# Fitting a minibinder to a response regulator receiver protein

How can a small helical protein cover exposed nonpolar side chains while accommodating the polar and charged groups beside them? That is the problem posed by this site on a response regulator receiver protein from Solibacter usitatus. Every structure and binding effect described here is predicted by computation, not measured.

Target sequence: MTANSSILIVDDEPQIRNLLSFTLENAGYAVTTAANGRDAIAVLAEESFDLLLSDVMMPEMNGHQLAQWVASHHPETRTALMSGYDPGCRNCAYSPRCHLIAKPFQPRQVLAFVEEVLTAPMPS

Starting binder sequence: PAYFRRRAGGRPMSAEERLGFYYGFYQLSYIPEFREKFAPYLLDFLEAVKRGYPAEVVMEELKEVARELGLEEYLERFEEAAREALQ

Modelled complex:
């Protein structure tokens, strides 16, 4: 079951990190947040996660680059992206494997999305 | 900040009220004027919500800051978004 699954949230906006961590923690997930890709990589060096949930549009390292790095270094970690522009994954290397949720979202939408991602078959 | 702490003697914010504030700030971040003018205050308010200061204290301070910044027209939208978070 997905209860107590661990999620790393990466988003450079604090209001989004707080909304997501509060929403997902109340649903029973173990949540860690990072403000950027570099900090996320540092966290991943110390802990394992079942899901990376990353914003696409971030300075320095965007969510596509982060997801690609995680897929290479932590193949057991599922990856999903949050985007203010839905077609962002169509032209990336992970397009057929990308789980994507559109911004803005409501708390109920993110809960359903995370459950769906965590119960999907692992990408090969 | 110190002014939230001085008024922390009331009933702590409920989980539903916290969700409402977080969702309200999220939704209003899509309004450019609010995002730009409120940016210096956002982290203080998020911390007050995280610590569970009384909802009426946080809302009173939000209204005061909004008045000072000329953002009062967005307060109705904030309260509407906060209610939507529970639906």
């Amino acid at each position: 079951m997905t209860a107590n699954s661990s999620i790393l949230i990466v988003d450079d906006e604090p209001q989004i990190r707080n909304l997501l961590s509060f929403t997902l923690e109340n649903a029973g997930y173990a949540v860690t947040t990072a403000a950027n890709g570099r900090d996320a990589i540092a966290v991943l060096a110390e802990e394992s996660f079942d899901l990376l949930l990353s914003d696409v549009m971030m300075p320095e390292m965007n969510g596509h680059q982060l997801a690609q790095w995680v897929a290479s270094h932590h193949p057991e970690t599922r990856t999903a992206l949050m985007s203010g522009y839905d077609p962002g994954c169509r032209n990336c290397a992970y397009s057929p494997r990308c789980h994507l949720i559109a911004k803005p979202f409501q708390p109920r939408q993110v809960l359903a999305f995370v459950e769906e991602v965590l119960t999907a078959p692992m990408p090969s | 900040p110190a002014y939230f702490r001085r008024r922390a003697g009331g009933r702590p914010m409920s989980a539903e009220e916290r969700l409402g504030f977080y969702y309200g700030f999220y939704q209003l971040s899509y309004i450019p004027e609010f995002r730009e003018k409120f940016a210096p205050y956002l982290l203080d308010f998020l911390e007050a919500v995280k610590r569970g200061y009384p909802a009426e204290v946080v809302m009173e301070e939000l209204k005061e800051v909004a008045r000072e910044l000329g953002l009062e027209e967005y307060l109705e939208r904030f309260e509407e978004a906060a209610r939507e978070a529970l639906q």

Each trial makes substitutions in the working design, meaning the best binder so far.

## Tyr26 to His and Leu46 to Gln

Q: Binder Tyr26 touches target Ile16, Leu19, Pro104 and Phe105 and hydrogen-bonds to the Phe105 backbone, while binder Leu46 meets target Pro14 and Gln15. Do histidine and glutamine, respectively, improve binding?

A: No, predicted binding declines. His26 keeps the tyrosine's contacts, while Gln46 leaves target Pro14 and hydrogen-bonds to Asn18. Reduced nonpolar burial at either position may be responsible.

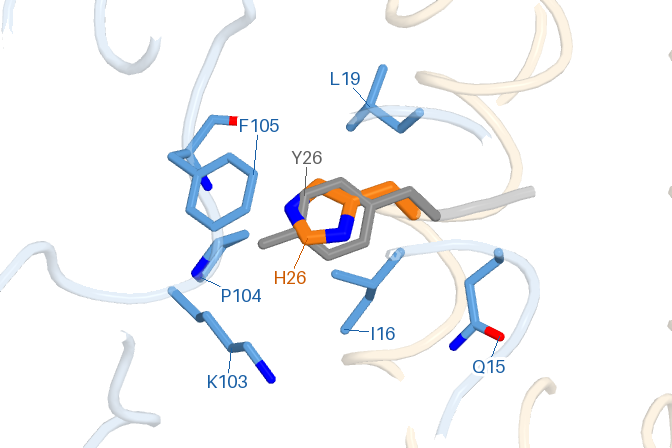
Tyr26 to His, with the old side chain gray, the new one orange, and target residues including Ile16, Leu19, Pro104 and Phe105 blue. Only one of the repeated predictions is pictured each time, with dashes for its possible hydrogen bonds; the discussion ignores those that don't recur across predictions.

## Tyr23 to Met

Q: Binder Tyr23 rests against target Leu19, Gln106 and Pro107. What is the effect of methionine here?

A: Neutral, by prediction, so tyrosine stays. Met23 reaches the same residues, and binder Ala85 gains contact with target Pro107. A flexible nonpolar chain can apparently stand in for the ring.

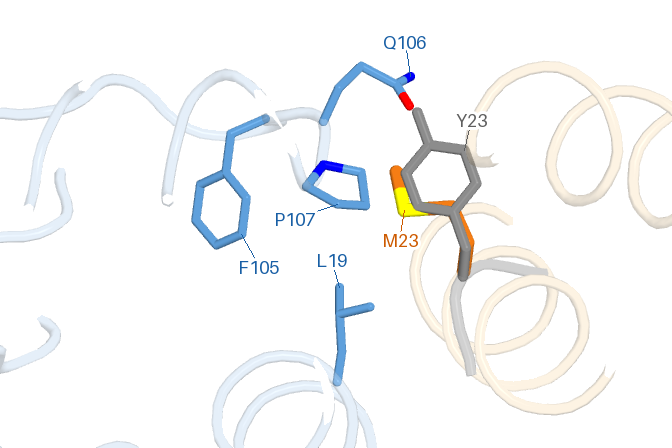
Tyr23 to Met beside target Leu19, Phe105, Gln106 and Pro107.

## Ser29 to Ala and Arg35 to Asn

Q: Binder Ser29 hydrogen-bonds to target Gln15, and binder Arg35 forms a salt bridge with target Glu13. How do alanine and asparagine in their places affect the bound state?

A: The modelled bound state is greatly destabilised. Neither new residue holds a steady target contact. Removing the hydroxyl and the positive charge probably leaves this polar patch unpartnered, though their separate costs are unknown.

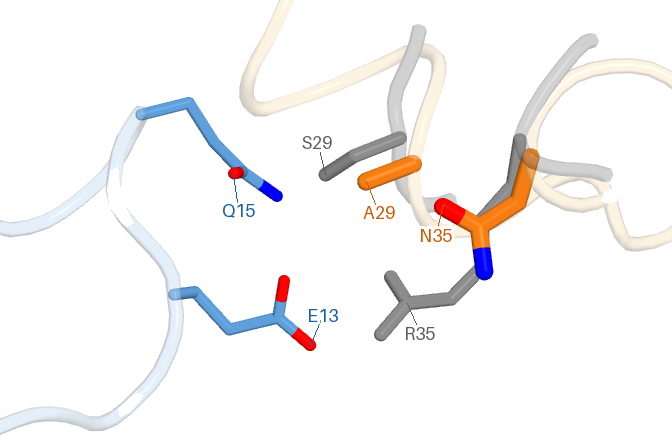
Ser29 to Ala and Arg35 to Asn, with target Glu13 and Gln15.

## Ser29 to His and Leu46 to Ile

Q: Binder Ser29 and Leu46 both touch target Gln15, and the leucine also meets target Pro14. Does a version with His29 and Ile46 bind better?

A: No, predicted binding declines sharply. His29 keeps the hydrogen bond to target Gln15 and reaches Glu13, while Ile46 trades target Pro14 for Asn18. Binder Arg35 loses its salt bridge, perhaps crowded out by the histidine, although neither substitution is isolated here.

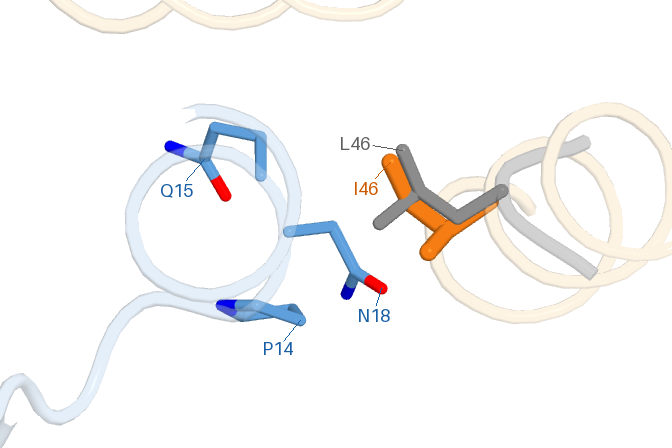
Leu46 to Ile beside target Pro14, Gln15 and Asn18.

## Tyr23 to Val

Q: What is the effect on binding when binder Tyr23, which spans target Leu19, Gln106 and Pro107, shrinks to valine?

A: Neutral in the model, and the working design is unchanged. Val23 touches only target Pro107, suggesting that the ring's other contacts add little.

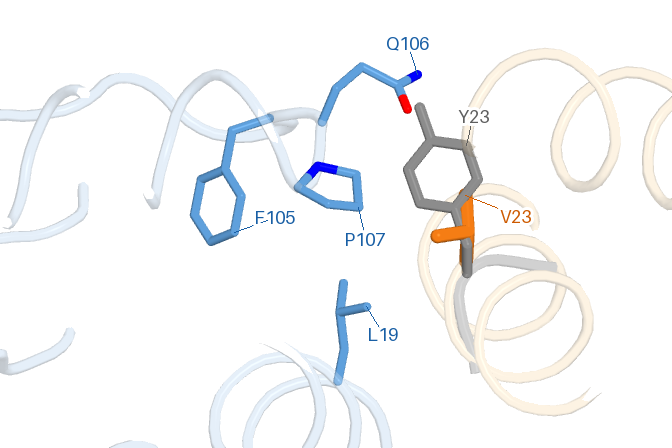
Tyr23 to Val, with target Leu19, Phe105, Gln106 and Pro107.

## Leu46 to His

Q: Binder Leu46, on helix 3, lies against target Pro14 and Gln15. How would you characterise the impact of histidine on the bound state?

A: It is predicted to be strongly destabilised. His46 keeps target Gln15, loses Pro14 and hydrogen-bonds to Asn18. The new bond apparently fails to compensate for putting a polar ring in place of an aliphatic chain.

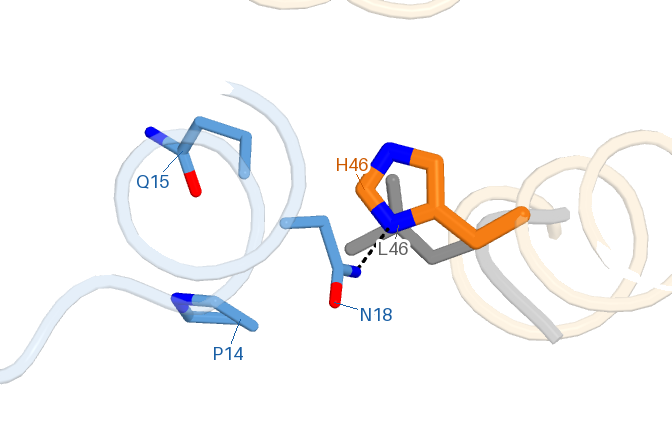
Leu46 to His near target Pro14, Gln15 and Asn18.

## Leu43 to Tyr

Q: Binder Leu43, also on helix 3, touches target Pro14. Does tyrosine here improve binding?

A: No, computed binding declines. Tyr43 still meets target Pro14, and binder Glu84 gains a hydrogen bond to target Gln106. These contacts do not explain the decline.

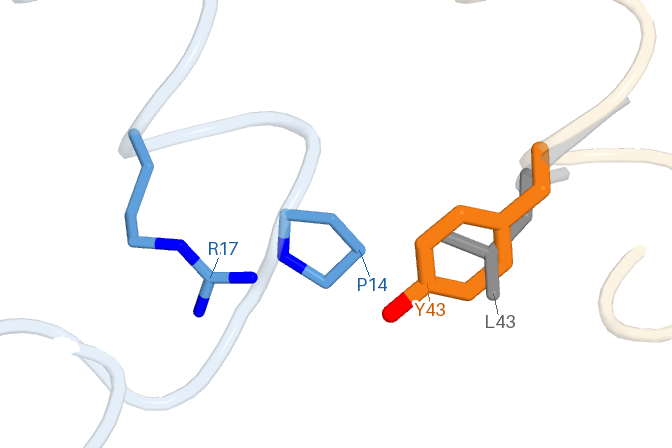
Leu43 to Tyr beside target Pro14 and Arg17.

## Tyr23 to Trp

Q: Binder Tyr23 sits against target Leu19, Gln106 and Pro107. What effect does tryptophan have on binding?

A: Strongly negative, by prediction. Trp23 adds contacts with target Thr23, Phe105 and Val110, hydrogen-bonding to the threonine, but the binder shifts. Its Arg18 leaves target Phe22, and its Tyr22 leaves target Asn18 and Leu19. The larger ring seems to gain contacts at its neighbours' expense.

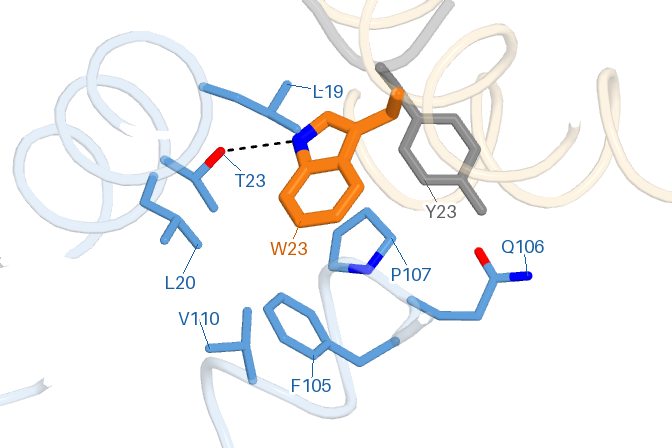
Tyr23 to Trp among target Leu19, Thr23, Phe105, Gln106, Pro107 and Val110.

## Tyr22 to Val

Q: Binder Tyr22, on helix 2, covers target Asn18, Leu19 and Phe22. What does valine do to the bound state?

A: The modelled bound state is severely destabilised. The binder cannot be placed reliably, so its new contacts are unknown. Valine may be too short to reach this patch, and its branching next to the backbone suits helices poorly.

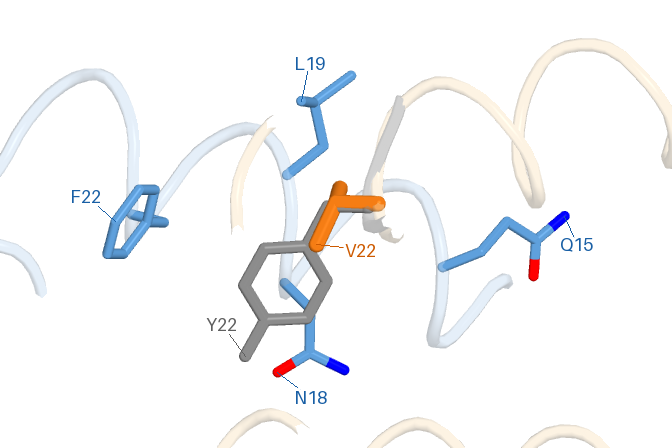
Tyr22 to Val, overlaid on the earlier design's pose, with target Gln15, Asn18, Leu19 and Phe22.

## Arg18 to Gln and Tyr22 to Leu

Q: Binder Arg18 and Tyr22 share target Phe22, and the tyrosine also meets target Asn18 and Leu19. Do Gln18 and Leu22 improve binding?

A: Yes, predicted binding improves, and both enter the working design. Each touches only target Phe22. Binder Tyr23 gains a hydrogen bond to target Thr23, binder Gln27 replaces Tyr26 in bonding to the target's Phe105 backbone, and binder Ser29 leaves target Gln15. Leucine reaches further and suits helices better than valine, which may help, but either substitution could account for the gain.

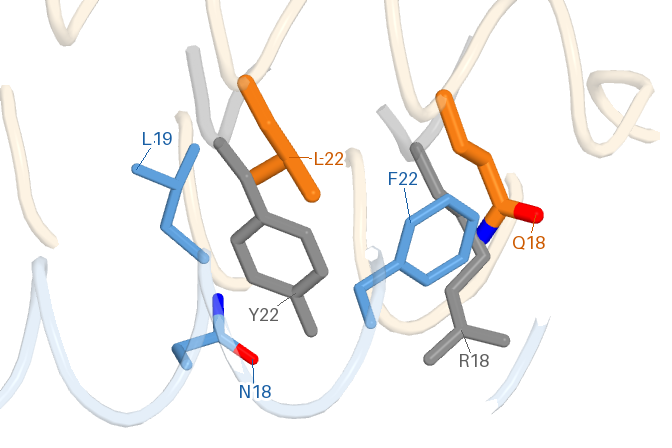
Tyr22 to Leu and Arg18 to Gln beside target Asn18, Leu19 and Phe22.

## Leu19 to Thr

Q: The binder's own Leu19 bridges target Phe22 and Pro107. What is the effect of threonine here?

A: Strongly negative in the model. Thr19 makes no lasting target contact, and binder Tyr23 and Gln27 lose their hydrogen bonds to the target, although binder Ser29 and Arg35 regain their partners. A short polar residue probably cannot fill this hydrophobic space.

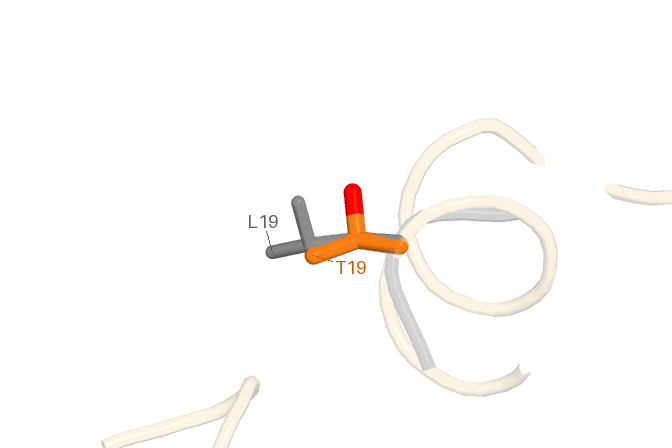
Leu19 to Thr, with the old binder overlaid on the new pose and no target residue near enough to draw.

## Leu46 to Ile

Q: In the current working design, binder Leu46 touches only target Gln15. How does isoleucine affect the bound state?

A: Its predicted stability is essentially unaltered, so leucine stays. Ile46 adds contact with target Asn18, to which binder Lys50 now hydrogen-bonds. Similar size and nonpolar character probably make the exchange tolerable.

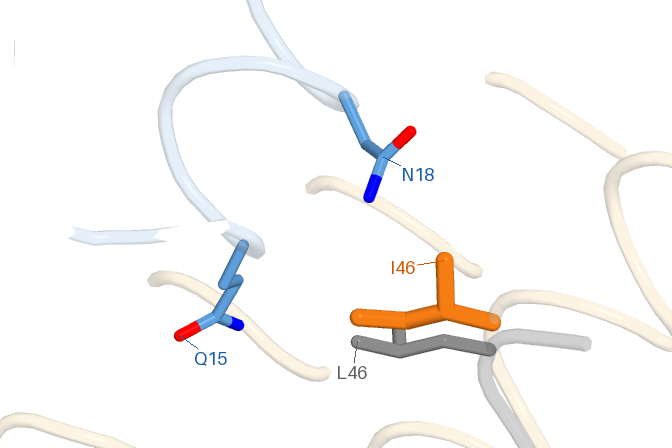
Leu46 to Ile near target Gln15 and Asn18.

## Gln18 to Trp

Q: Binder Gln18 leans on target Phe22. Does the tryptophan version bind better than the working design?

A: No, predicted binding falls steeply. Trp18 still meets target Phe22, and binder Arg35, Leu42 and Leu43 gain contacts, so the contacts leave the loss unexplained.

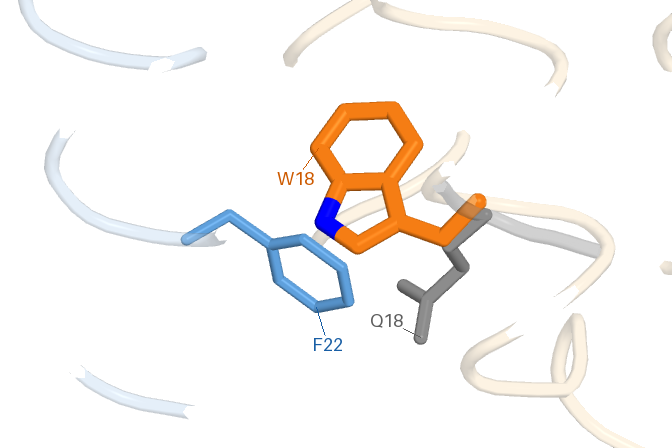
Gln18 to Trp beside target Phe22.

## Gln27 to Met

Q: Binder Gln27, on helix 2, hydrogen-bonds to the backbone of target Phe105. What is the effect of methionine?

A: Positive, by prediction, and Met27 joins the working design. It rests on target Pro104, while binder Tyr26 recovers the backbone hydrogen bond and binder Leu22 extends to target Asn18 and Leu19. Binder Tyr23 loses its bond to target Thr23. Methionine plausibly suits the nonpolar proline ring and no longer competes for the backbone.

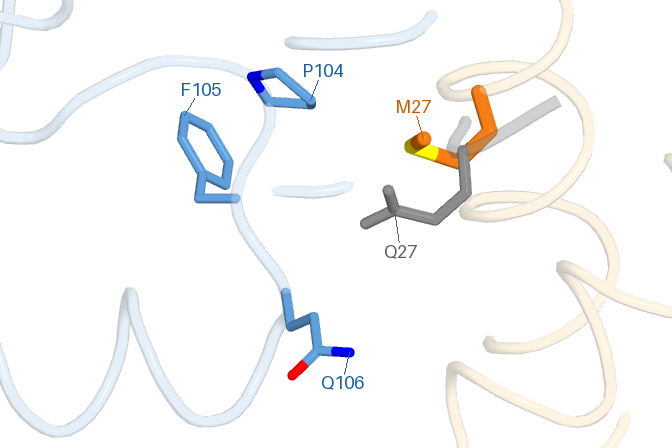
Gln27 to Met near target Pro104, Phe105 and Gln106.

## Leu22 to Arg and Leu46 to Arg

Q: Binder Leu22 now covers target Asn18, Leu19 and Phe22, while binder Leu46 covers target Pro14, Gln15 and Asn18. How does arginine at both positions affect the bound state?

A: The computed bound state is greatly destabilised. Arg22 keeps only target Phe22, Arg46 keeps only target Gln15, and binder Ser29 and Arg35 lose their polar links. Charge is probably costly to bury here, though the blame cannot be divided.

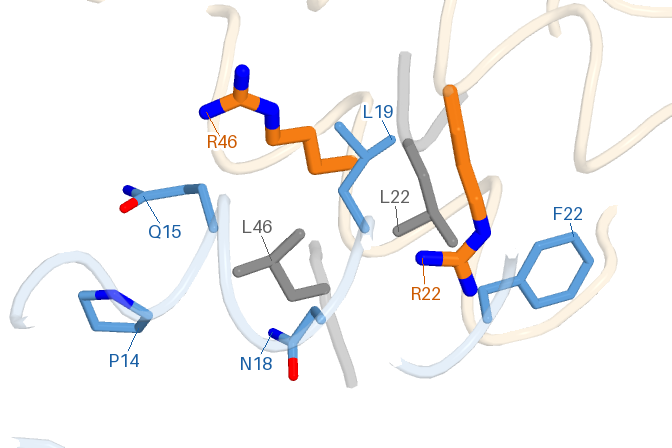
Leu22 to Arg and Leu46 to Arg, with target Pro14, Gln15, Asn18, Leu19 and Phe22.

## Phe25 to Asn and Arg35 to Lys

Q: Binder Phe25 only grazes target Gln15, while binder Arg35 pairs with target Glu13. Do Asn25 and Lys35 improve binding?

A: No, predicted binding is on a par, and neither is kept. Asn25 remains peripheral and Lys35 preserves the salt bridge, although binder Ser29 loses its hydrogen bond to target Gln15. Either positive side chain appears able to partner the glutamate.

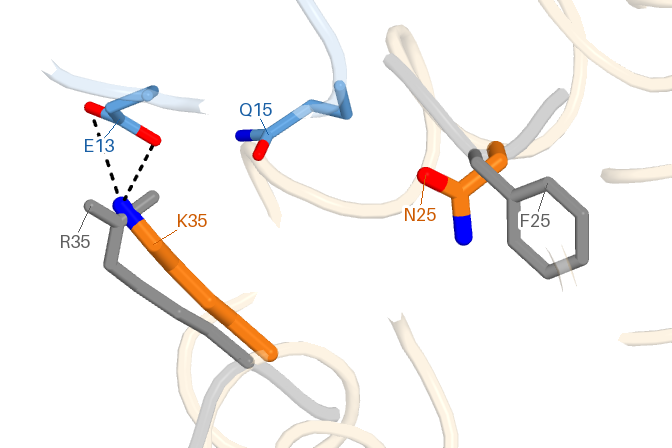
Arg35 to Lys and Phe25 to Asn, with target Glu13 and Gln15.

## The final design: Arg18 to Gln, Tyr22 to Leu and Gln27 to Met

The best design overall carries these three substitutions. It is predicted to bind far better than the starting design, and its interface is modelled with confidence.

Final binder sequence: PAYFRRRAGGRPMSAEEQLGFLYGFYMLSYIPEFREKFAPYLLDFLEAVKRGYPAEVVMEELKEVARELGLEEYLERFEEAAREALQ

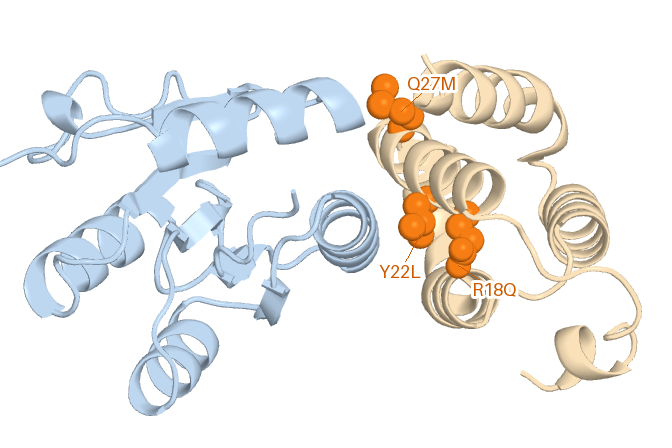
The final complex, with the target pale blue, the binder pale orange and the side chains that differ from the start as orange spheres.

The predictions favor a largely nonpolar face on binder helix 2. Its Leu19 and Leu22 meet target Phe22, with Gln18 alongside, while its Tyr26, Met27 and Tyr30 gather around target Pro104, and Tyr26 also bonds to the target's Phe105 backbone. Binder position 23 tolerates tyrosine, methionine or valine.

On helix 3, they favor leucine at 43, leucine or isoleucine at 46, and a positive charge at 35 facing target Glu13. A small polar serine at nearby binder position 29 seems to suit target Gln15, though the evidence for 29 and 35 comes only from paired substitutions.

They argue against tryptophan at binder positions 18 or 23, threonine at 19, valine at 22, tyrosine at 43 and histidine at 46, and against arginine at 22 and 46 together. In these models, a side chain that fits its space tends to serve better than one that merely adds contacts.